Designing a nanobody against the PpiC domain of SurA

The surface covered by this nanobody, on the PpiC domain of the chaperone SurA from Methylococcus capsulatus, combined a largely hydrophobic patch with neighbouring loops bearing charged and polar side chains. All structures and binding effects described here were computed, and none was measured.

Target sequence: DREYRLGHILIATPREASPDEVKKARERADRVVKELKAGLDFKDASIRYSDDPQALEGGDLGWRKLSEIPSHIAEVVGGMKDGEVSDPIRSPGGYHIVKMLA

Starting nanobody: EVQLQASGGGLVQAGGSLRLSCAASRSLSSIVDMGWYRQAPGKQRELVASIRSSGSTTYPDSVKGRFAISRDNAENTVYLQMNSLKPEDTAVYYCNTILSWEGEFWGQGTQVTVSS

Predicted structure:
């Protein structure tokens, strides 16, 4: 059973977010992705930008089986190469940015 | 994933108070946002309070100033203090969490009935 080591950043949206609030969150997420692709360290990006309560630990989720990954994120992860950073992925909590660490 | 257990509902006279509890099976420090929703028969579910991991809270105008949400990380429990209750607050109250990675989870409801 294949395992993935993933970095994760959450750019949260408010509950009952308006279309404008969702758009602003997407814009923030896009800027973070741009910085990551330009060379910003993922751990530093997590500490600086992630709304995950444990962002200070750098966003490293450790090894996950495909079955341990939410289905909409799993679709994206399955096509990623090592070192690749995803585009923002929408969920009820906000936008996810995922990096394939191994 | 997280299991949520809501309790504290019951029958109360108008003007009275109740405190609802929502116990989480996971540390609250890993939860992005916790919320309370209510649903009266024949109506859509509505948000009545939420609290972020930062401590920031949100209330709709219908309950603002009367309801207060708080969290106790040591007990992995979120509370909804409901004061100055009105018959229109009668509903089933549900707690809900948003986990950063795993998404949204709902607890069982607890009935609140406010008599005139």
């Amino acid at each position: 059973d294949r395992e993935y080591r993933l970095g994760h950043i959450l750019i949260a949206t408010p509950r009952e977010a308006s279309p404008d609030e969702v758009k602003k969150a997407r814009e923030r997420a896009d800027r973070v992705v741009k910085e990551l692709k330009a060379g910003l360290d993922f751990k530093d990006a997590s500490i600086r930008y992630s709304d995950d309560p444990q962002a200070l630990e750098g966003g490293d989720l450790g090894w996950r089986k495909l079955s341990e990954i939410p289905s909409h994120i799993a679709e994206v992860v399955g096509g990623m190469k090592d070192g690749e950073v995803s585009d923002p992925i929408r969920s009820p909590g906000g936008y996810h940015i995922v990096k394939m660490l191994a | 994933e997280v299991q949520l257990q809501a309790s504290g509902g019951g029958l109360v006279q108008a003007g009275g108070s109740l405190r609802l509890s929502c116990a989480a099976s996971r540390s609250l420090s890993s939860i992005v946002d916790m919320g309370w929703y209510r649903q009266a028969p024949g109506k859509q579910r509505e948000l009545v309070a939420s609290i972020r991991s930062s401590g920031s809270t949100t209330y709709p105008d219908s309950v603002k100033g009367r309801f207060a949400i708080s969290r106790d990380n040591a007990e992995n429990t979120v509370y909804l203090q409901m004061n100055s209750l009105k018959p229109e607050d009668t509903a089933v109250y549900y707690c809900n969490t948003i986990l950063s990675w795993e998404g949204e989870f709902w607890g069982q409801g607890t009935q609140v009935t406010v008599s005139s």

Numbering runs sequentially along each chain, without an antibody scheme. The target's patch included Leu6, His8, Leu61, Ile69, Pro70 and Ile73, and was met by the nanobody's CDR3 loop. One target loop presented Arg15 and Glu16 to CDR and framework residues, while another carried Asp52, Pro53 and Gln54. Each round applied substitutions to the best design so far, the incumbent, and was judged against it.

1. I98G removed the side chain of the binder's Ile98, in CDR3, which had rested against target Arg15. The substitution was predicted to be very harmful. No bound arrangement could be modelled with confidence. Glycine probably left a gap beside the arginine and made the loop more flexible.

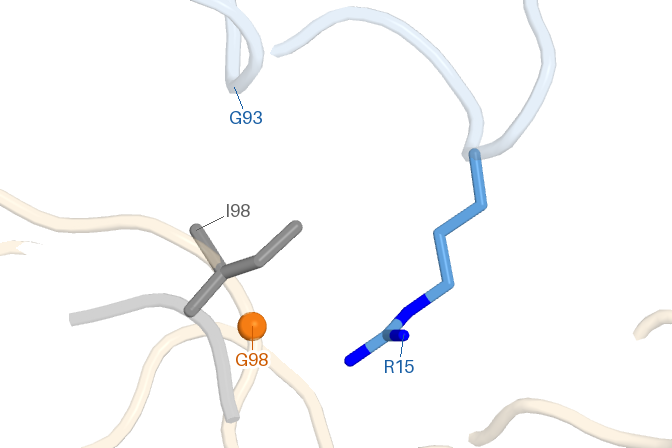
I98G near target Arg15 and Gly93, with the old side chain in gray, the new residue in orange and target residues in blue. Throughout, dashed lines are the polar contacts of just the one model drawn; the text follows the consensus of the predictions, so the two can differ.

2. R52H/W101D changed the binder's Arg52, which grazed target Ala12, Thr13 and Pro14, and its Trp101, which covered the hydrophobic patch. Predicted binding was greatly reduced, and the complex had no reliable geometry. Burying a carboxylate among nonpolar side chains is costly, making Asp101 the likelier cause, though the substitutions were not separated.

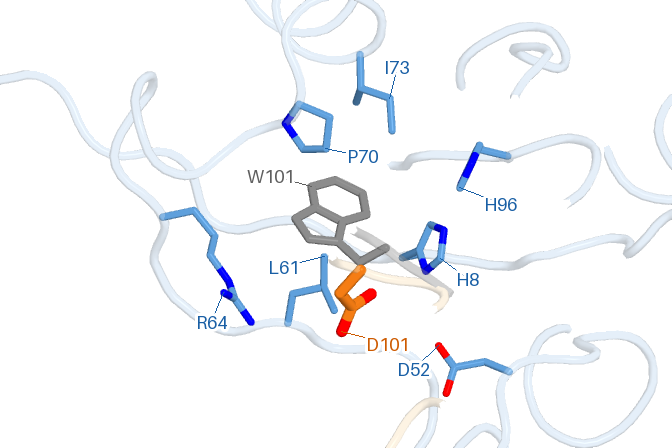
W101D, laid onto the earlier design's pose, among target His8, Leu61, Pro70 and Ile73.

3. S50D/W101F altered the binder's Ser50, a CDR2 residue just within reach of target Arg15, and again Trp101 on the patch. This design was predicted to bind better and became the incumbent. Asp50 formed a salt bridge with Arg15, while Phe101 kept the patch contacts except Leu6. Binder Ile98 also reached target Gly93, and binder Glu102 paired with target Arg64. The added charge pairing, a better-fitting ring or both may have been responsible.

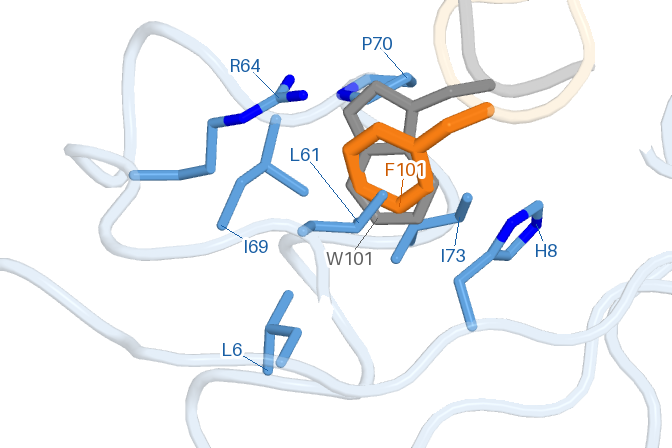
W101F beside target Leu6, His8, Leu61, Ile69, Pro70 and Ile73.

4. E102G removed the CDR3 glutamate that formed the salt bridge with target Arg64. Predicted binding was essentially unchanged, and the incumbent stayed. Gly102 only brushed the target, and its neighbours adjusted: binder Phe101 now met Arg64, and Ile98 traded target Gly93 for Pro92. The bridge was apparently worth little, as is common where water competes for both charges.

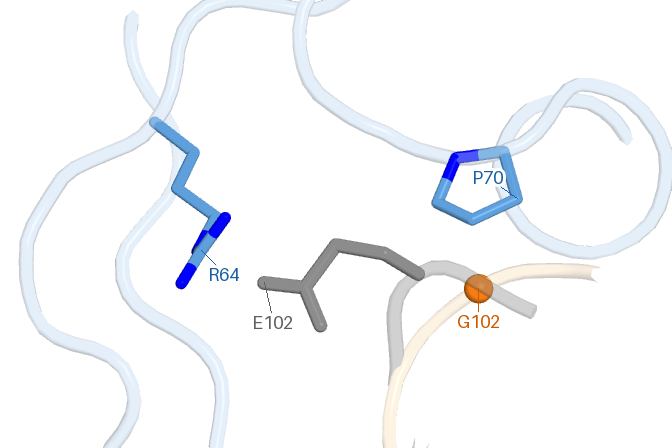
E102G with target Arg64 and Pro70.

5. D33Q replaced the binder's Asp33, in CDR1, which held target Arg15 through a salt bridge and a backbone hydrogen bond. The result was a predicted loss. Gln33 hydrogen-bonded to Arg15 and to the backbone of target Thr13, but binder Asn96 lost its backbone hydrogen bond with Arg15. The longer side chain may have disturbed the network around the arginine.

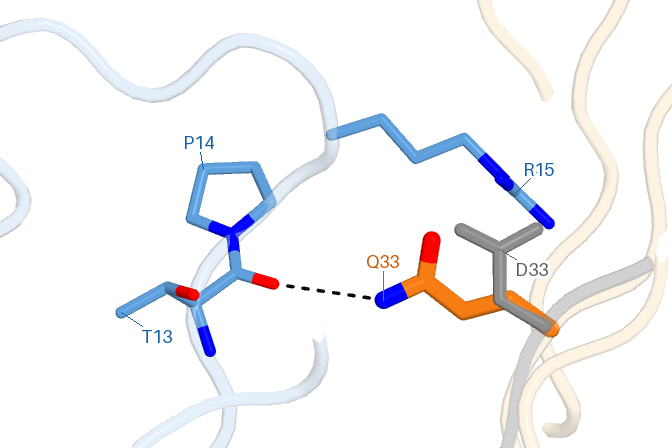
D33Q beside target Thr13, Pro14 and Arg15.

6. S100L put leucine in place of the binder's Ser100, a CDR3 residue that lay against target Asp52 and hydrogen-bonded to it. It was predicted to weaken binding severely, and the nanobody could not be placed reliably. Leucine's side chain cannot make that bond and was probably too large for the space.

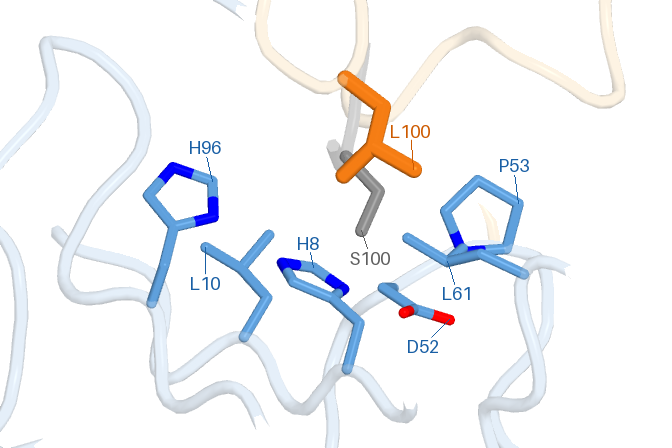
S100L among target His8, Leu10, Asp52 and Pro53.

7. D33S exchanged the binder's Asp33, still salt-bridged to target Arg15, for a small neutral residue. The substitution was predicted to strengthen binding and was carried forward with S50D/W101F. Ser33 kept the backbone hydrogen bond and made a further hydrogen bond to Arg15, while framework Tyr37 gained one to target Glu16. With binder Asp50 already pairing with the arginine, a second nearby carboxylate may have been redundant or repulsive, whereas serine offered polarity without glutamine's bulk.

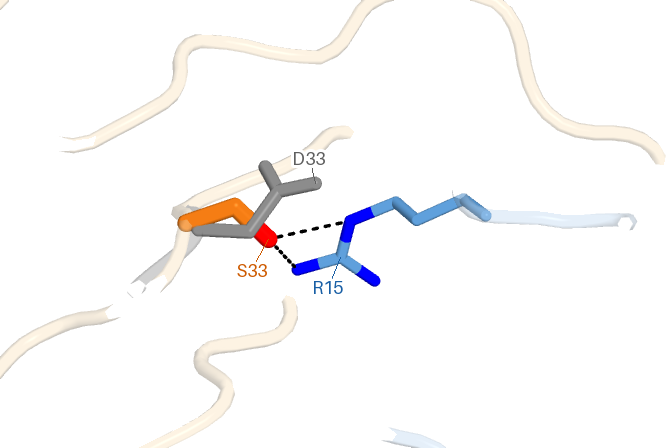
D33S next to target Arg15.

8. E104I placed a branched hydrophobic residue at the binder's Glu104, in CDR3, which leaned on target Pro92. A large predicted loss followed, with no dependable model of the complex. That modest contact does not explain so large an effect; the glutamate may have supported the loop's shape or the charge balance near target Arg15.

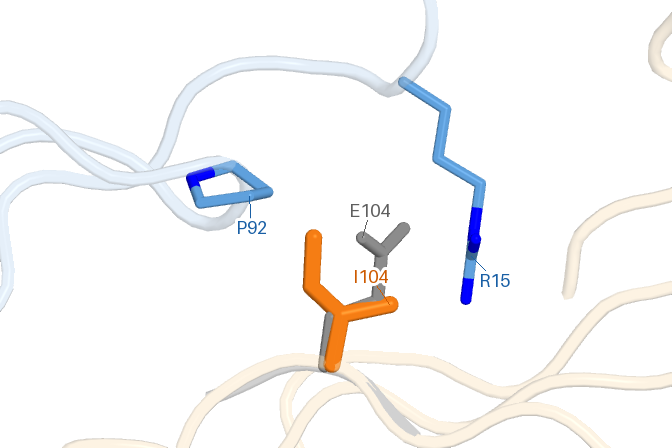
E104I, overlaid on the earlier design's pose, with target Arg15 and Pro92.

9. S30T/I98F changed the binder's Ser30, which hydrogen-bonded from CDR1 to target Asp52 and Gln54, and Ile98, which touched target Arg15 and Gly93. The pair was predicted to bind worse. Thr30 touched Gln54 without the hydrogen bonds, and Phe98 reached target Pro92 while binder Glu104 lost contact with it. The ring may have displaced its neighbour, but either substitution could have contributed.

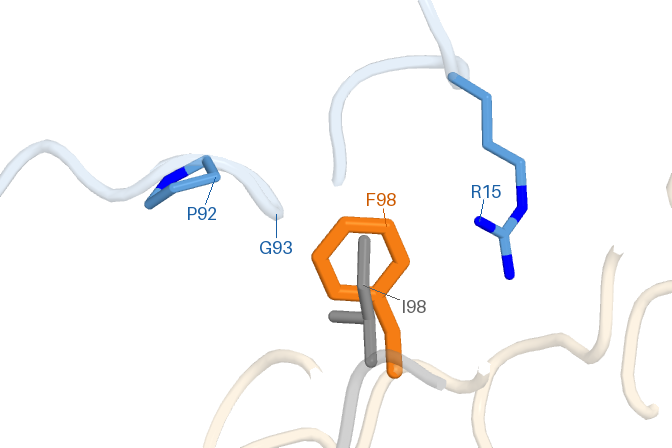
I98F with target Arg15, Pro92 and Gly93.

10. S100N gave the binder's Ser100, the partner of target Asp52, a larger but still polar side chain. Predicted binding was sharply reduced. Asn100 still hydrogen-bonded to Asp52, yet binder Ser30 lost its bond to that residue, Asn96 its backbone bond with target Arg15, and Ile98 its contact with target Gly93. This suggested a tight site, where extra bulk shifted the surrounding interface.

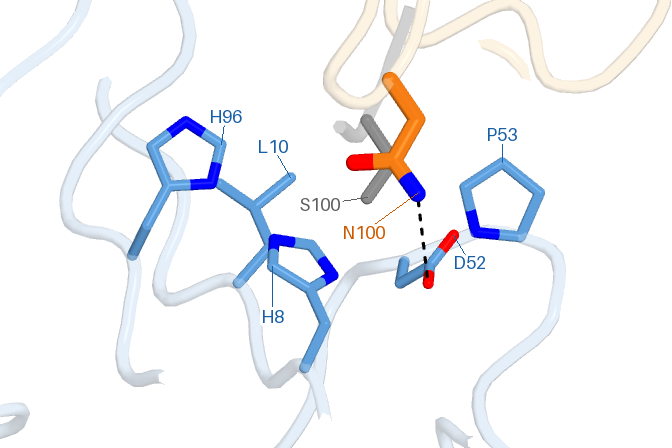
S100N surrounded by target His8, Leu10, Asp52 and His96.

11. S53L/F101L introduced leucines at the binder's Ser53, which sat against target Pro53, and Phe101, which spanned the patch and target Arg64. The combination was predicted to be very harmful. Leu53 kept the proline contact, but Leu101 no longer reached Arg64 or Ile69, and binder Glu102 lost its salt bridge. Leucine probably covered the patch less well than a flat ring, although S53L may have shared the blame.

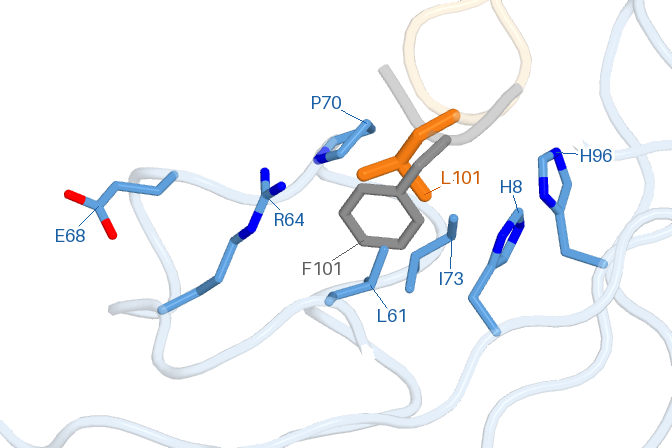
F101L among target His8, Leu61, Arg64, Pro70 and Ile73.

12. S100I swapped the binder's Ser100, with its hydrogen bond to target Asp52, for isoleucine. The variant was predicted to bind far worse, and its placement on the target was uncertain. As with leucine and asparagine, lack of room was the simplest explanation.

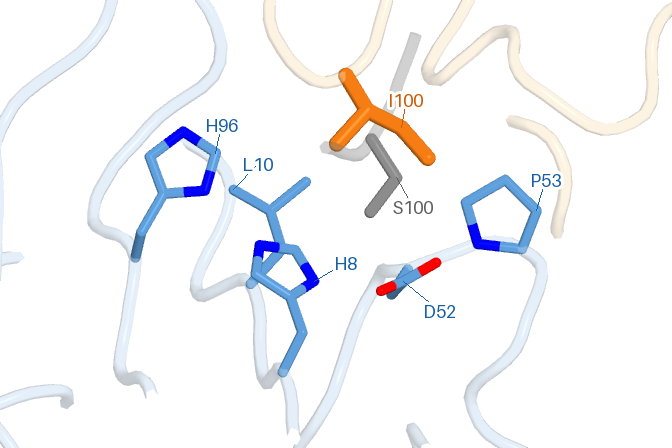
S100I near target His8, Leu10, Asp52 and Pro53.

13. S30I/I31M altered adjacent CDR1 residues: Ser30, hydrogen-bonded to target Asp52 and Gln54, and Ile31, which skimmed target Pro53. The pair was predicted to be harmless but offered no gain, so the incumbent remained. Both new side chains made only glancing contact, and binder Glu104 left target Pro92. The hydrogen bonds of Ser30 therefore seemed dispensable, as did that proline contact.

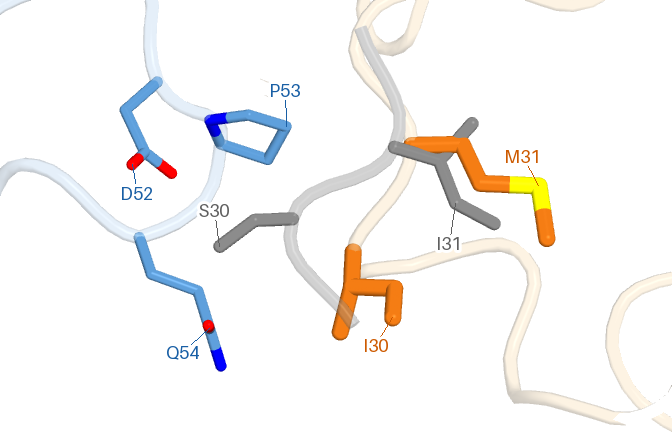
S30I/I31M beside target Asp52, Pro53 and Gln54.

14. T97E/I98Q changed the binder's Thr97, which hardly met target Arg15, and Ile98, which lay against Arg15 and Gly93. Predicted binding was about the same, and neither substitution was kept. Glu97 stayed peripheral, while Gln98 held the Arg15 contact but not Gly93. Taken with glycine and phenylalanine, this suggested that moderate size mattered more at position 98 than strict hydrophobicity.

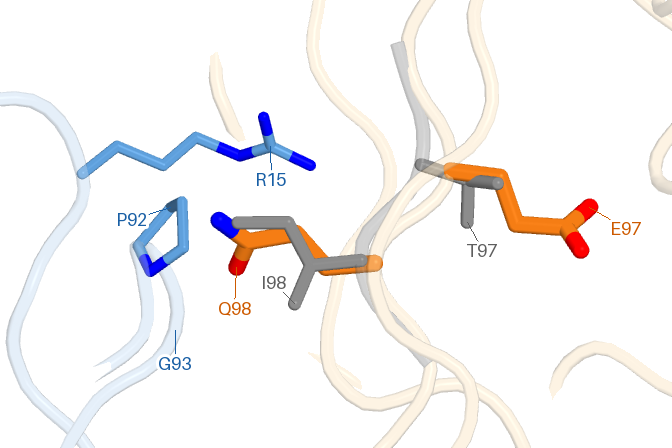
T97E/I98Q with target Arg15, Pro92 and Gly93.

15. M34W/F101S enlarged the binder's Met34, in marginal contact with target Arg15, and removed the Phe101 ring from the patch. The predicted loss was large, and no convincing complex emerged. Serine probably left the patch uncovered, but position 34 usually points into a nanobody's core, where tryptophan could also have done damage.

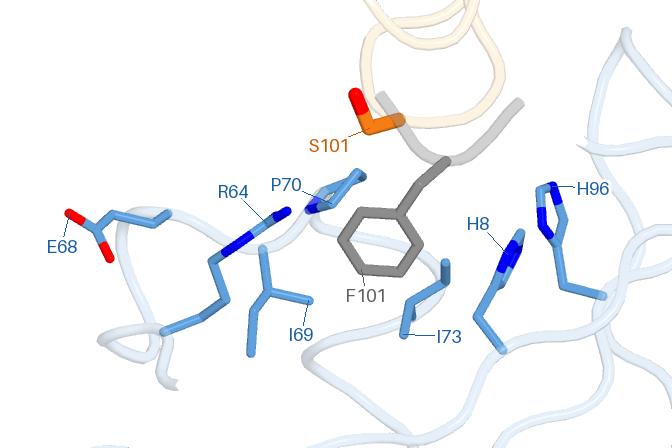
F101S facing target His8, Arg64, Ile69, Pro70 and Ile73.

16. I31V shortened the binder's Ile31, at the fringe of target Pro53. It was predicted to be harmless, and the incumbent was retained. Val31 made similarly faint contact, and binder Ser30 lost its hydrogen bond to target Asp52. This edge of CDR1 again appeared tolerant.

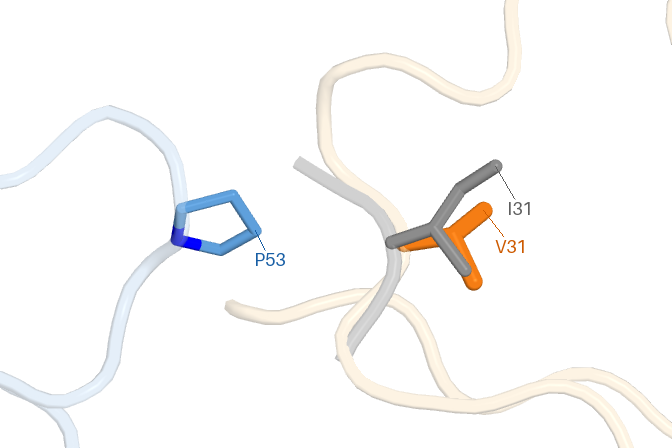
I31V next to target Pro53.

The best design overall came from round 7 and carried D33S/S50D/W101F. It was predicted to bind far better than the starting nanobody, with a confidently modelled interface.

Final nanobody: EVQLQASGGGLVQAGGSLRLSCAASRSLSSIVSMGWYRQAPGKQRELVADIRSSGSTTYPDSVKGRFAISRDNAENTVYLQMNSLKPEDTAVYYCNTILSFEGEFWGQGTQVTVSS

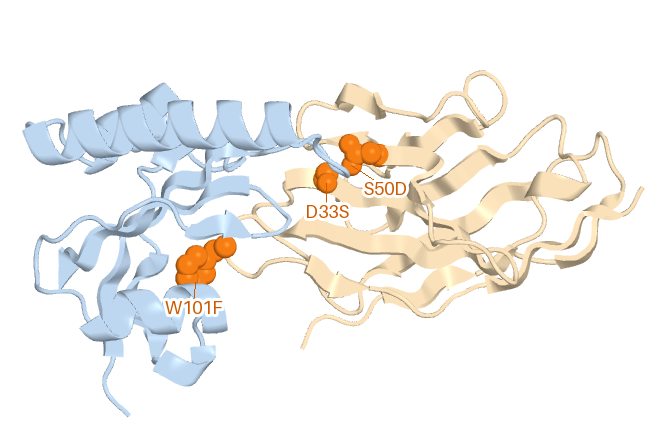
The whole final complex, with the target in pale blue, the binder in pale orange and the side chains that differ from the start as orange spheres.

The predictions favored a binder that engaged the target's hydrophobic patch, Asp52 and Arg15 together. On the patch they favored an aromatic ring at binder position 101, with phenylalanine in the best design, although every change there came with a second substitution. Against Asp52 they favored the small hydroxyl side chain of Ser100. Around Arg15, the preferred arrangement was a carboxylate at binder position 50, a small polar residue at 33 and a medium-sized side chain at 98, supported by Tyr37, Leu47 and Asn96, which were never varied.

Binder positions 30, 31, 97 and 102 appeared more forgiving. The predictions argued against anything larger than serine at 100, a nonaromatic residue at 101, glutamine at 33, glycine or possibly a bulky ring at 98, and isoleucine in place of Glu104.